# Antibody mutations at a basic surface of very short patch repair endonuclease

This site on bacterial very short patch repair endonuclease sets arginines and lysines beside exposed hydrophobic groups on helices and loops. A binder, here an antibody Fv, has to cover the nonpolar surface while accommodating charges that are costly to remove from water. All structures and binding effects described here come from computation, not experiment.

Target sequence: MADIFTKKKRSQIMASISGKETKQEIAVRSFLFSRGFRFRKNVETLPGKPDIVLPKYKAVIFVNGCFWHGHNCKKAARPTSNTEFWNTKISGNMERDSRVESELKQSGWKVFTVWNCELNNKQRFDDTINNLIANLNS

Starting antibody: VH: EVQLQQSGPELVKPGASVKMSCKASGYTFTDYDMNWVKQSHGKSLEWIGRIDPEIGAAFYNQKFKGKATLTVDKSSRTAHMELRSLTSADSALYFCVREIFTPPGVFDYWGQGTTVTVSS VL: DILLTQSPAILSVSPGERVSFSCRASQSVEDYLHWYQQRTNGSPRLVIKYASKLESGIPSRFSGSGSGTDFTLSINSVESEDIADYYCQQGENRTDTFGGGTKLEIK

In silico complex, binder last:
């Protein structure tokens, strides 16, 4: 028995992950907005529809879930069951992410990615976003 | 038709607080930042701050930190500004203003203003 | 903060004359400089955005020019309805500031 999750259980797991990632995205937006940064959300004309677009800095920010985007950390550990299914989904996302990043950089955009494991407590959140802010001006 | 309808005039005593409202209609309330601007008797304009009505986050002119608090009620499409610890220097006309998203900083629709008079 | 300096404080002209309003920024704002008209007892109204773009519904006698630090609003033939206060505003990334205003009067 490689896959221990029912279809209903998998849907519940996905909904929980999506809700947490949505809260982290809002937290990043709120942190930036409260410091005076101006941005547009989900600009459909840009490759990958970045979560945050900072036109003044010619920069975009992706707030990525570690599991779905294949981050090399504990939260991105791939399931040991149904590995063909999960590897195909995650590898497809990683390939798309790489292509999107290349397209944006070729168009002159700075591309920043923050991962949900970098945002999982107050200290890491502040360190990660303040470092991102410092690099916006470069 | 975009409209920003502000609450009526306020006559208040020094040291009190006042909370004024700005009801938006004719557009999607959460798509545009709401700004507040003070106009003093000398007609000078000062930007107080702005709020993102989708997420409720606000950013203030440093001069107005601790004086002004910006909030929104999405269900009624209403923005609010509270001014606290009022002095005669706070007597002014206060506007709510919608901002165009790109580039930020263009104020395309203004409310009619709320007059605040602080007197003993 | 970016300081915006408007001059002169008062412009007095006859109907039909051309007038120009000056706004100078303490540092470059590129073309993120906007102009507003405020008639007596009225709210400010956007006239020119992005230094030179005429707002919809504003008469074509209004124009704007400049970039960087020096900006001009012009009315090529003043009408009595143009009697108002005129303000420049910069829309930079973090804070917004206004100029001190220029009052247009008719002689």
């Amino acid at each position: 028995m490689a896959d221990i999750f029912t279809k209903k259980k998998r849907s519940q797991i996905m909904a929980s992950i999506s809700g947490k990632e949505t809260k982290q995205e809002i937290a990043v937006r709120s942190f930036l907005f409260s410091r005076g940064f101006r941005f547009r959300k989900n600009v459909e004309t840009l490759p990958g529809k970045p979560d945050i677009v900072l036109p003044k800095y010619k920069a975009v920010i992706f707030v990525n879930g570690c599991f779905w985007h294949g981050h090399n950390c504990k939260k991105a550990a791939r399931p040991t069951s149904n590995t063909e299914f999960w590897n195909t989904k995650i590898s497809g996302n990683m390939e798309r992410d790489s292509r999107v990043e290349s397209e944006l950089k070729q168009s002159g955009w700075k591309v920043f990615t923050v991962w949900n494991c970098e945002l999982n407590n107050k200290q890491r959140f502040d360190d990660t976003i303040n470092n991102l802010i410092a690099n916006l001006n470069s | 038709e975009v409209q920003l309808q502000q609450s009526g005039p306020e006559l208040v005593k020094p040291g009190a607080s006042v909370k004024m409202s700005c009801k938006a209609s004719g557009y999607t309330f959460t798509d545009y930042d709401m700004n507040w601007v003070k106009q003093s008797h000398g007609k000078s304009l000062e930007w107080i701050g702005r709020i993102d009505p989708e997420i409720g986050a606000a950013f203030y002119n440093q001069k107005f930190k601790g004086k002004a608090t910006l909030t929104v009620d999405k269900s009624s499409r209403t923005a609010h500004m509270e001014l606290r610890s009022l002095t005669s220097a706070d007597s002014a006309l206060y506007f709510c203003v919608r901002e165009i998203f790109t580039p930020p900083g263009v104020f395309d629709y203004w409310g009619q203003g709320t007059t605040v008079t602080v007197s003993s | 903060d970016i300081l915006l300096t408007q001059s002169p404080a008062i412009l007095s002209v006859s109907p039909g004359e051309r007038v120009s309003f000056s706004c100078r920024a303490s540092q470059s704002v590129e073309d993120y400089l906007h102009w507003y008209q405020q008639r007596t007892n009225g709210s400010p109204r956007l006239v020119i955005k992005y230094a030179s773009k005429l707002e919809s519904g504003i008469p074509s006698r209004f124009s704007g020019s400049g970039s960087g630090t020096d900006f001009t609003l012009s009315i090529n033939s003043v009408e009595s309805e143009d009697i108002a206060d005129y303000y420049c505003q910069q829309g930079e990334n973090r804070t917004d500031t206004f100029g001190g205003g220029t009052k247009l009067e008719i002689k």

Numbering is sequential along each chain and follows no antibody convention.

## Light-chain Arg94→Tyr

Light-chain Arg94, in CDR-L3, lies against target Gly36 and Phe37. With tyrosine here, the design ranks lower than the starting antibody, which remains the running best. Tyrosine keeps both contacts and adds a hydrogen bond to target Tyr57, so the contacts do not explain the decline.

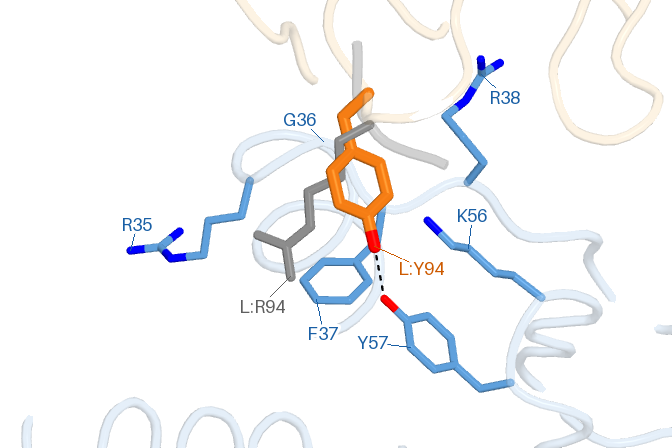
Light-chain Arg94→Tyr, with the old side chain gray, the new one orange, and target residues including Gly36, Phe37 and Tyr57 blue. Dashes in these pictures mark polar contacts in a single prediction; a bond that most other predictions lack is treated as absent in the text.

## Heavy-chain Asp52→Phe and light-chain Asn93→Thr

Heavy-chain Asp52, in CDR-H2, rests on target Phe33, while light-chain Asn93, in CDR-L3, only grazes target Lys56. Together the mutations are predicted to be severely damaging, and neither is kept. No reliable bound arrangement emerges, so the new contacts and each mutation's share of the harm are unknown.

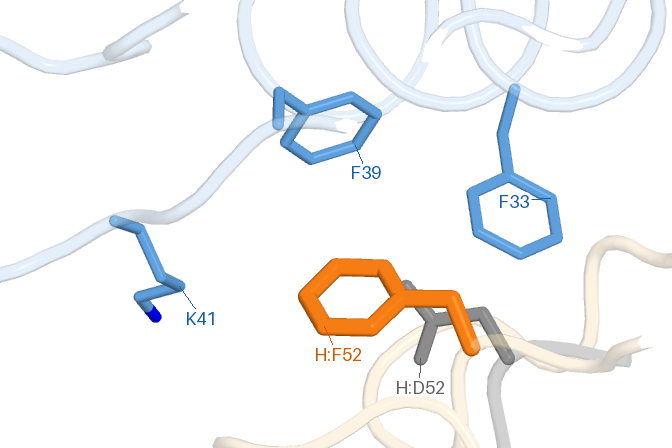
Heavy-chain Asp52→Phe with target Phe33, Phe39 and Lys41.

## Heavy-chain Asp33→Glu

In CDR-H1, heavy-chain Asp33 touches target Phe33 and forms a salt bridge with target Arg38. Lengthening it to glutamate is expected to hurt, and aspartate stays. Glutamate still meets Phe33 but loses the bridge, while Arg38 pairs with light-chain Asp96. Since the charge is unchanged, the longer side chain may simply fit this space less well.

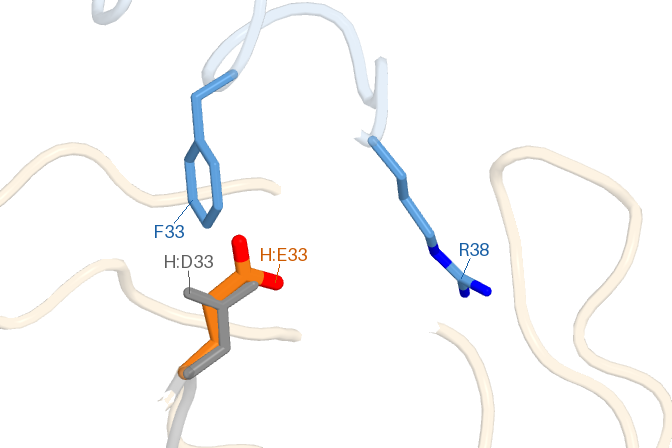
Heavy-chain Asp33→Glu with target Phe33 and Arg38.

## Heavy-chain Glu99→Lys

Heavy-chain Glu99, in CDR-H3, also forms a salt bridge with target Arg38. The predicted effect of substituting lysine is strongly negative, and the starting antibody remains the running best. The complex cannot be modelled with confidence, but the charge reversal probably turns attraction to Arg38 into repulsion.

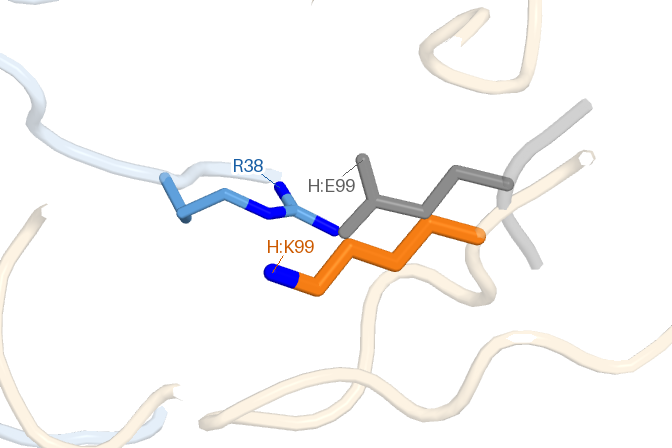
Heavy-chain Glu99→Lys with target Arg38.

## Heavy-chain Phe101→Leu

Heavy-chain Phe101, in CDR-H3, makes only marginal contact with target Arg40. The leucine design ranks higher and becomes the running best. Leu101 packs against target Lys41, and their backbones share a hydrogen bond.

Elsewhere, heavy-chain Pro104 reaches target Pro55, and target Arg38 gains a backbone hydrogen bond with light-chain Asn93 and a salt bridge with light-chain Asp96. Heavy-chain Asp33 loses its bridge to Arg38, and heavy-chain Thr102 no longer packs against Arg40. The smaller, nonaromatic side chain may let the loop settle more closely along the target.

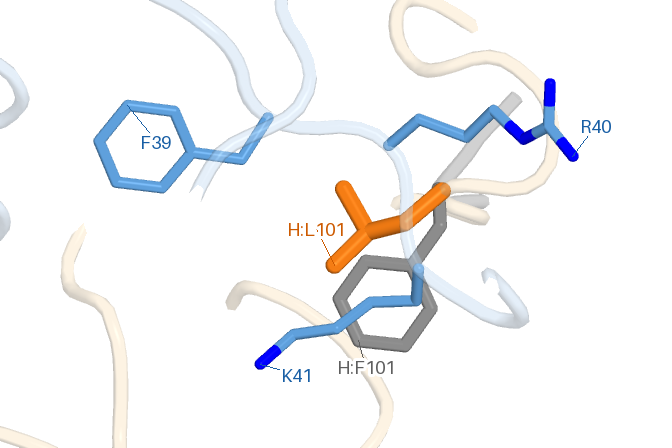
Heavy-chain Phe101→Leu with target Phe39, Arg40 and Lys41.

## Heavy-chain Leu101→Phe and light-chain Gly91→Thr

Heavy-chain Leu101 engages target Lys41, while light-chain Gly91, in CDR-L3, scarcely reaches target Arg38. Mutating both has a negative predicted effect, leaving the running best unchanged. Phe101 lies against target Arg40 instead of Lys41, and Thr91 still hardly meets Arg38. Although some contacts form elsewhere, light-chain Asn93 loses its hydrogen bond to Arg38. Undoing the leucine mutation could explain the decline, so threonine's own effect is unresolved.

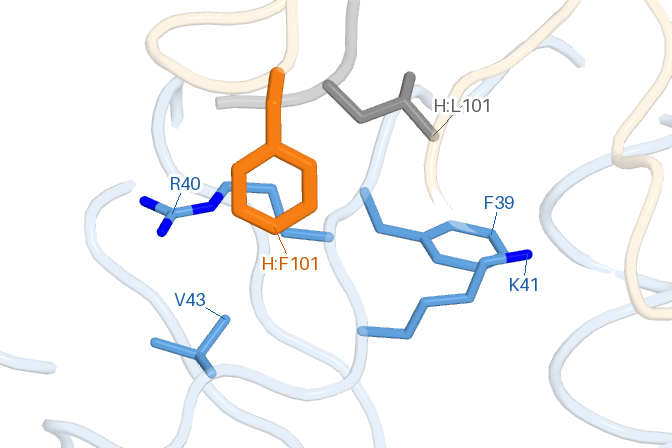
Heavy-chain Leu101→Phe with target Phe39, Arg40, Lys41 and Val43.

## Heavy-chain Ala57→Val and Leu101→Phe

Heavy-chain Ala57, in CDR-H2, sits against the target helix at Ser30 and Phe33, and heavy-chain Leu101 contacts target Lys41. With valine and phenylalanine in their places, the design ranks lower than the running best and is set aside. Val57 adds contact with target Ser34, but Phe101 again trades Lys41 for target Arg40. That exchange is a plausible cause, and any benefit from valine is too small to offset it.

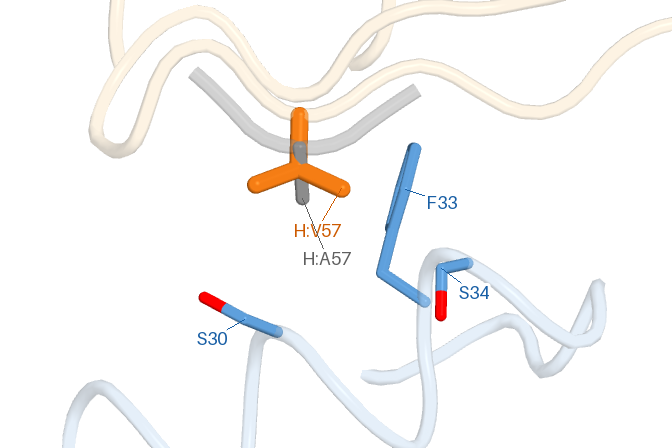
Heavy-chain Ala57→Val with target Ser30, Phe33 and Ser34.

## Heavy-chain Ala57→Gly and light-chain Glu92→Leu

Heavy-chain Ala57 touches target Ser30 and Phe33, while light-chain Glu92, in CDR-L3, lies along target Lys56 and forms a salt bridge with it. This pair of mutations is expected to hurt greatly and is dropped. Gly57 retains little helix contact, and heavy-chain Ile55 parts from target Ile26. Leu92 meets Lys56 through packing and a backbone hydrogen bond but cannot pair with its charge. Lost helix packing, the missing salt bridge or both may be responsible.

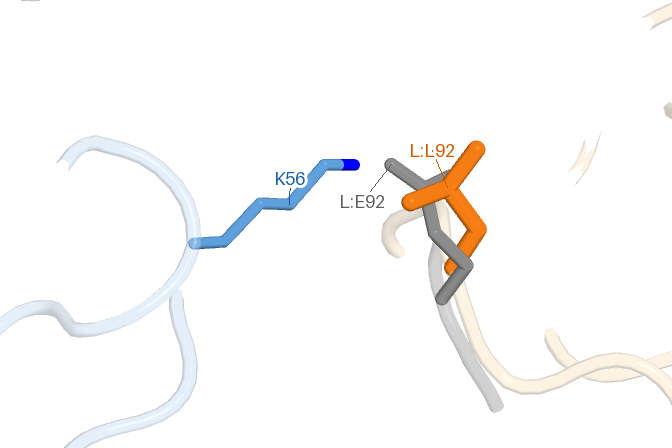
Light-chain Glu92→Leu with target Lys56.

## Heavy-chain Ala58→Glu

Heavy-chain Ala58, in CDR-H2, only brushes target Phe33 and Ser34. Glutamate is predicted to be tolerated, without displacing the running best. Its contacts are equally faint, although heavy-chain Phe59 and Pro103 gain packing against target Phe33 and Pro55, respectively. The new acid finds no basic partner, which may be why it matters little.

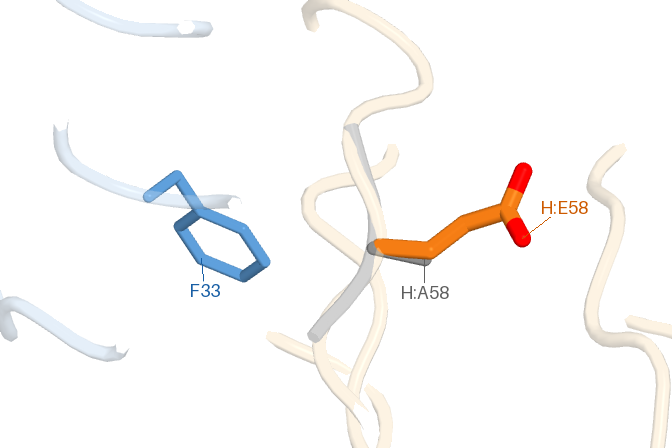
Heavy-chain Ala58→Glu with target Phe33.

## Heavy-chain Gly105→Asp

Heavy-chain Gly105, in CDR-H3, is just within reach of target Arg38. With aspartate here, the design ranks far lower, so glycine stays. Asp105 presses against Arg38 without forming a salt bridge. Despite some new contacts elsewhere, heavy-chain Leu101 loses both its packing and its hydrogen bond with target Lys41, and heavy-chain Ile55 leaves target Ile26. The loop may need glycine's small size or backbone freedom more than another negative charge.

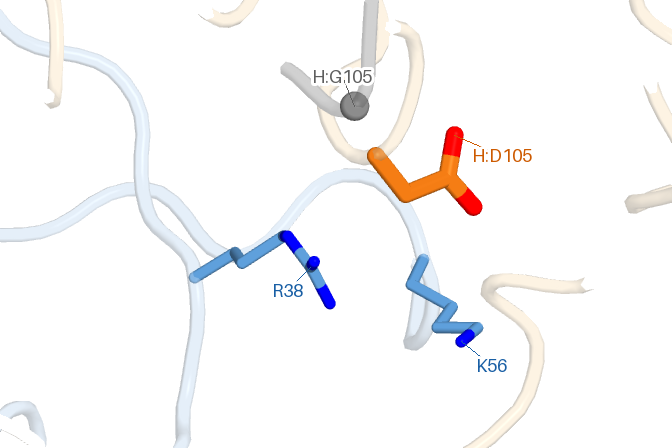
Heavy-chain Gly105→Asp with target Arg38 and Lys56.

## Heavy-chain Asp33→Ala and light-chain Glu92→Asp

In the running best, heavy-chain Asp33 touches target Phe33, and light-chain Glu92 packs and pairs with target Lys56. The predicted effect of shortening both is roughly neutral, and neither mutation is carried forward. Ala33 still meets Phe33, while Asp92 keeps the salt bridge and adds a backbone hydrogen bond. Heavy-chain Leu101 shifts from target Lys41 to Arg40, and heavy-chain Thr30 gains a backbone hydrogen bond with Lys41. These gains and losses may balance.

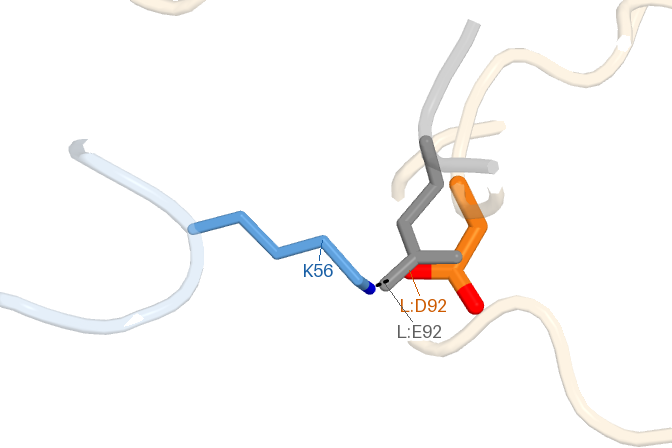
Light-chain Glu92→Asp with target Lys56.

## Heavy-chain Thr30→Trp

Heavy-chain Thr30, in CDR-H1, makes glancing contact with target Lys41. The tryptophan design ranks about level with the running best and is not adopted. The large ring engages Lys41 no further, suggesting that its bulk stays outside the interface.

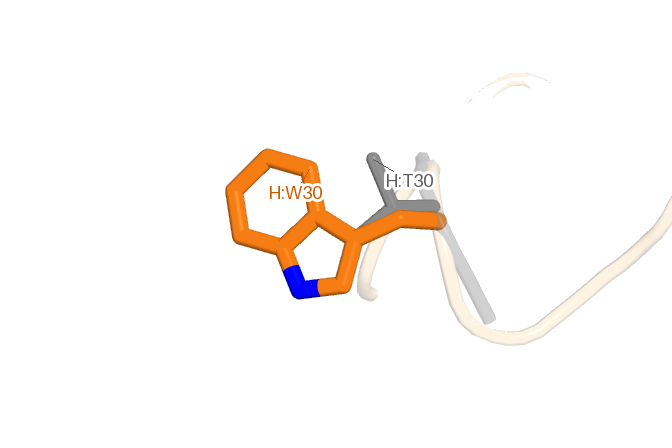
Heavy-chain Thr30→Trp, with no target residue near enough to be drawn.

## Heavy-chain Thr30→Tyr

The same heavy-chain threonine, at the fringe of target Lys41, becomes tyrosine. This is expected neither to help nor to hurt, and threonine stays. Contact remains minimal, as with tryptophan, so the position appears too peripheral for an aromatic ring to contribute.

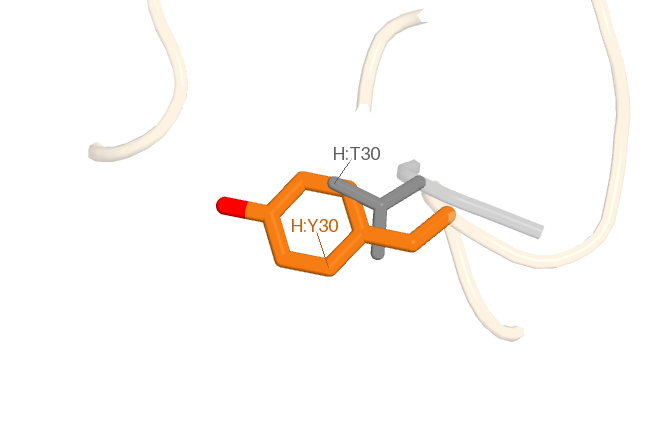
Heavy-chain Thr30→Tyr, with no target residue close enough to appear.

## Heavy-chain Asp33→Asn and Thr102→Asp

Heavy-chain Asp33 rests on target Phe33, and heavy-chain Thr102, in CDR-H3, on target Asn42. The two mutations together are predicted to be advantageous, and this design becomes the running best. Asn33 preserves the Phe33 contact, Asp102 forms a salt bridge with target Arg40, and light-chain Glu92 gains a backbone hydrogen bond with target Lys56. The new charge pair is a plausible contributor, but neither mutation is tested alone, so the credit cannot be divided.

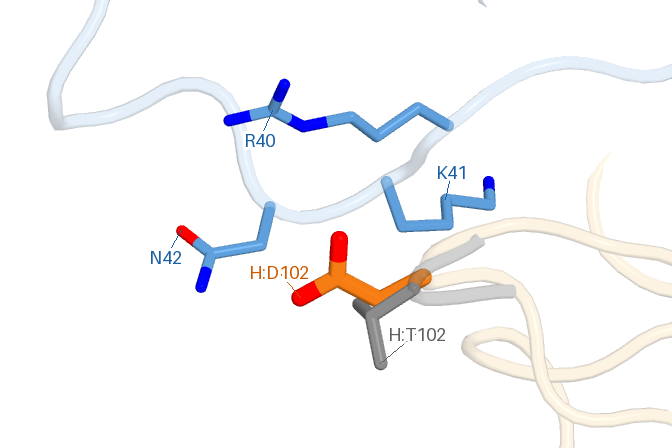
Heavy-chain Thr102→Asp with target Arg40, Lys41 and Asn42.

## The final design: heavy-chain Asp33→Asn, Phe101→Leu and Thr102→Asp

The best design overall carries these three mutations and an unchanged light chain. It ranks far higher than the starting antibody, and its interface is predicted with moderate confidence.

Final sequence: VH: EVQLQQSGPELVKPGASVKMSCKASGYTFTDYNMNWVKQSHGKSLEWIGRIDPEIGAAFYNQKFKGKATLTVDKSSRTAHMELRSLTSADSALYFCVREILDPPGVFDYWGQGTTVTVSS VL: DILLTQSPAILSVSPGERVSFSCRASQSVEDYLHWYQQRTNGSPRLVIKYASKLESGIPSRFSGSGSGTDFTLSINSVESEDIADYYCQQGENRTDTFGGGTKLEIK

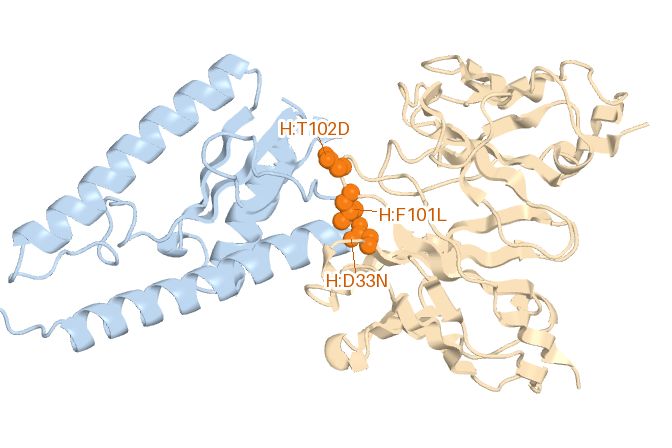
The final complex, with the target pale blue, the antibody pale orange and the side chains that differ from the start as orange spheres.

## What this target wants from a binder

The predictions favor acids placed where they can pair with the target's basic side chains. In the final design, target Arg38 pairs with heavy-chain Glu99 and light-chain Asp96, supported by backbone hydrogen bonds with light-chain Gly91 and Asn93. Heavy-chain Asp52, Glu54 and Asp102 pair with target Arg29, Lys41 and Arg40, respectively. Near target Lys56, either acid appears acceptable at light-chain position 92.

Nonpolar contacts complete the modelled interface. Heavy-chain Ile55, Ala57 and Phe59 cover the target helix, and heavy-chain Pro103 and Pro104 meet target Pro55. At heavy-chain position 101, leucine against target Lys41 is favored over phenylalanine. Heavy-chain position 33 seems to need a compact side chain more than a charge, while heavy-chain positions 30 and 58 accept the substitutions tried without benefit.

The predictions disfavor lysine at heavy-chain position 99, glutamate at heavy-chain position 33, tyrosine in place of light-chain Arg94, and aspartate in place of heavy-chain Gly105. Even on this basic surface, an added acid appears useful only where it reaches a partner without disturbing the fit of the loops.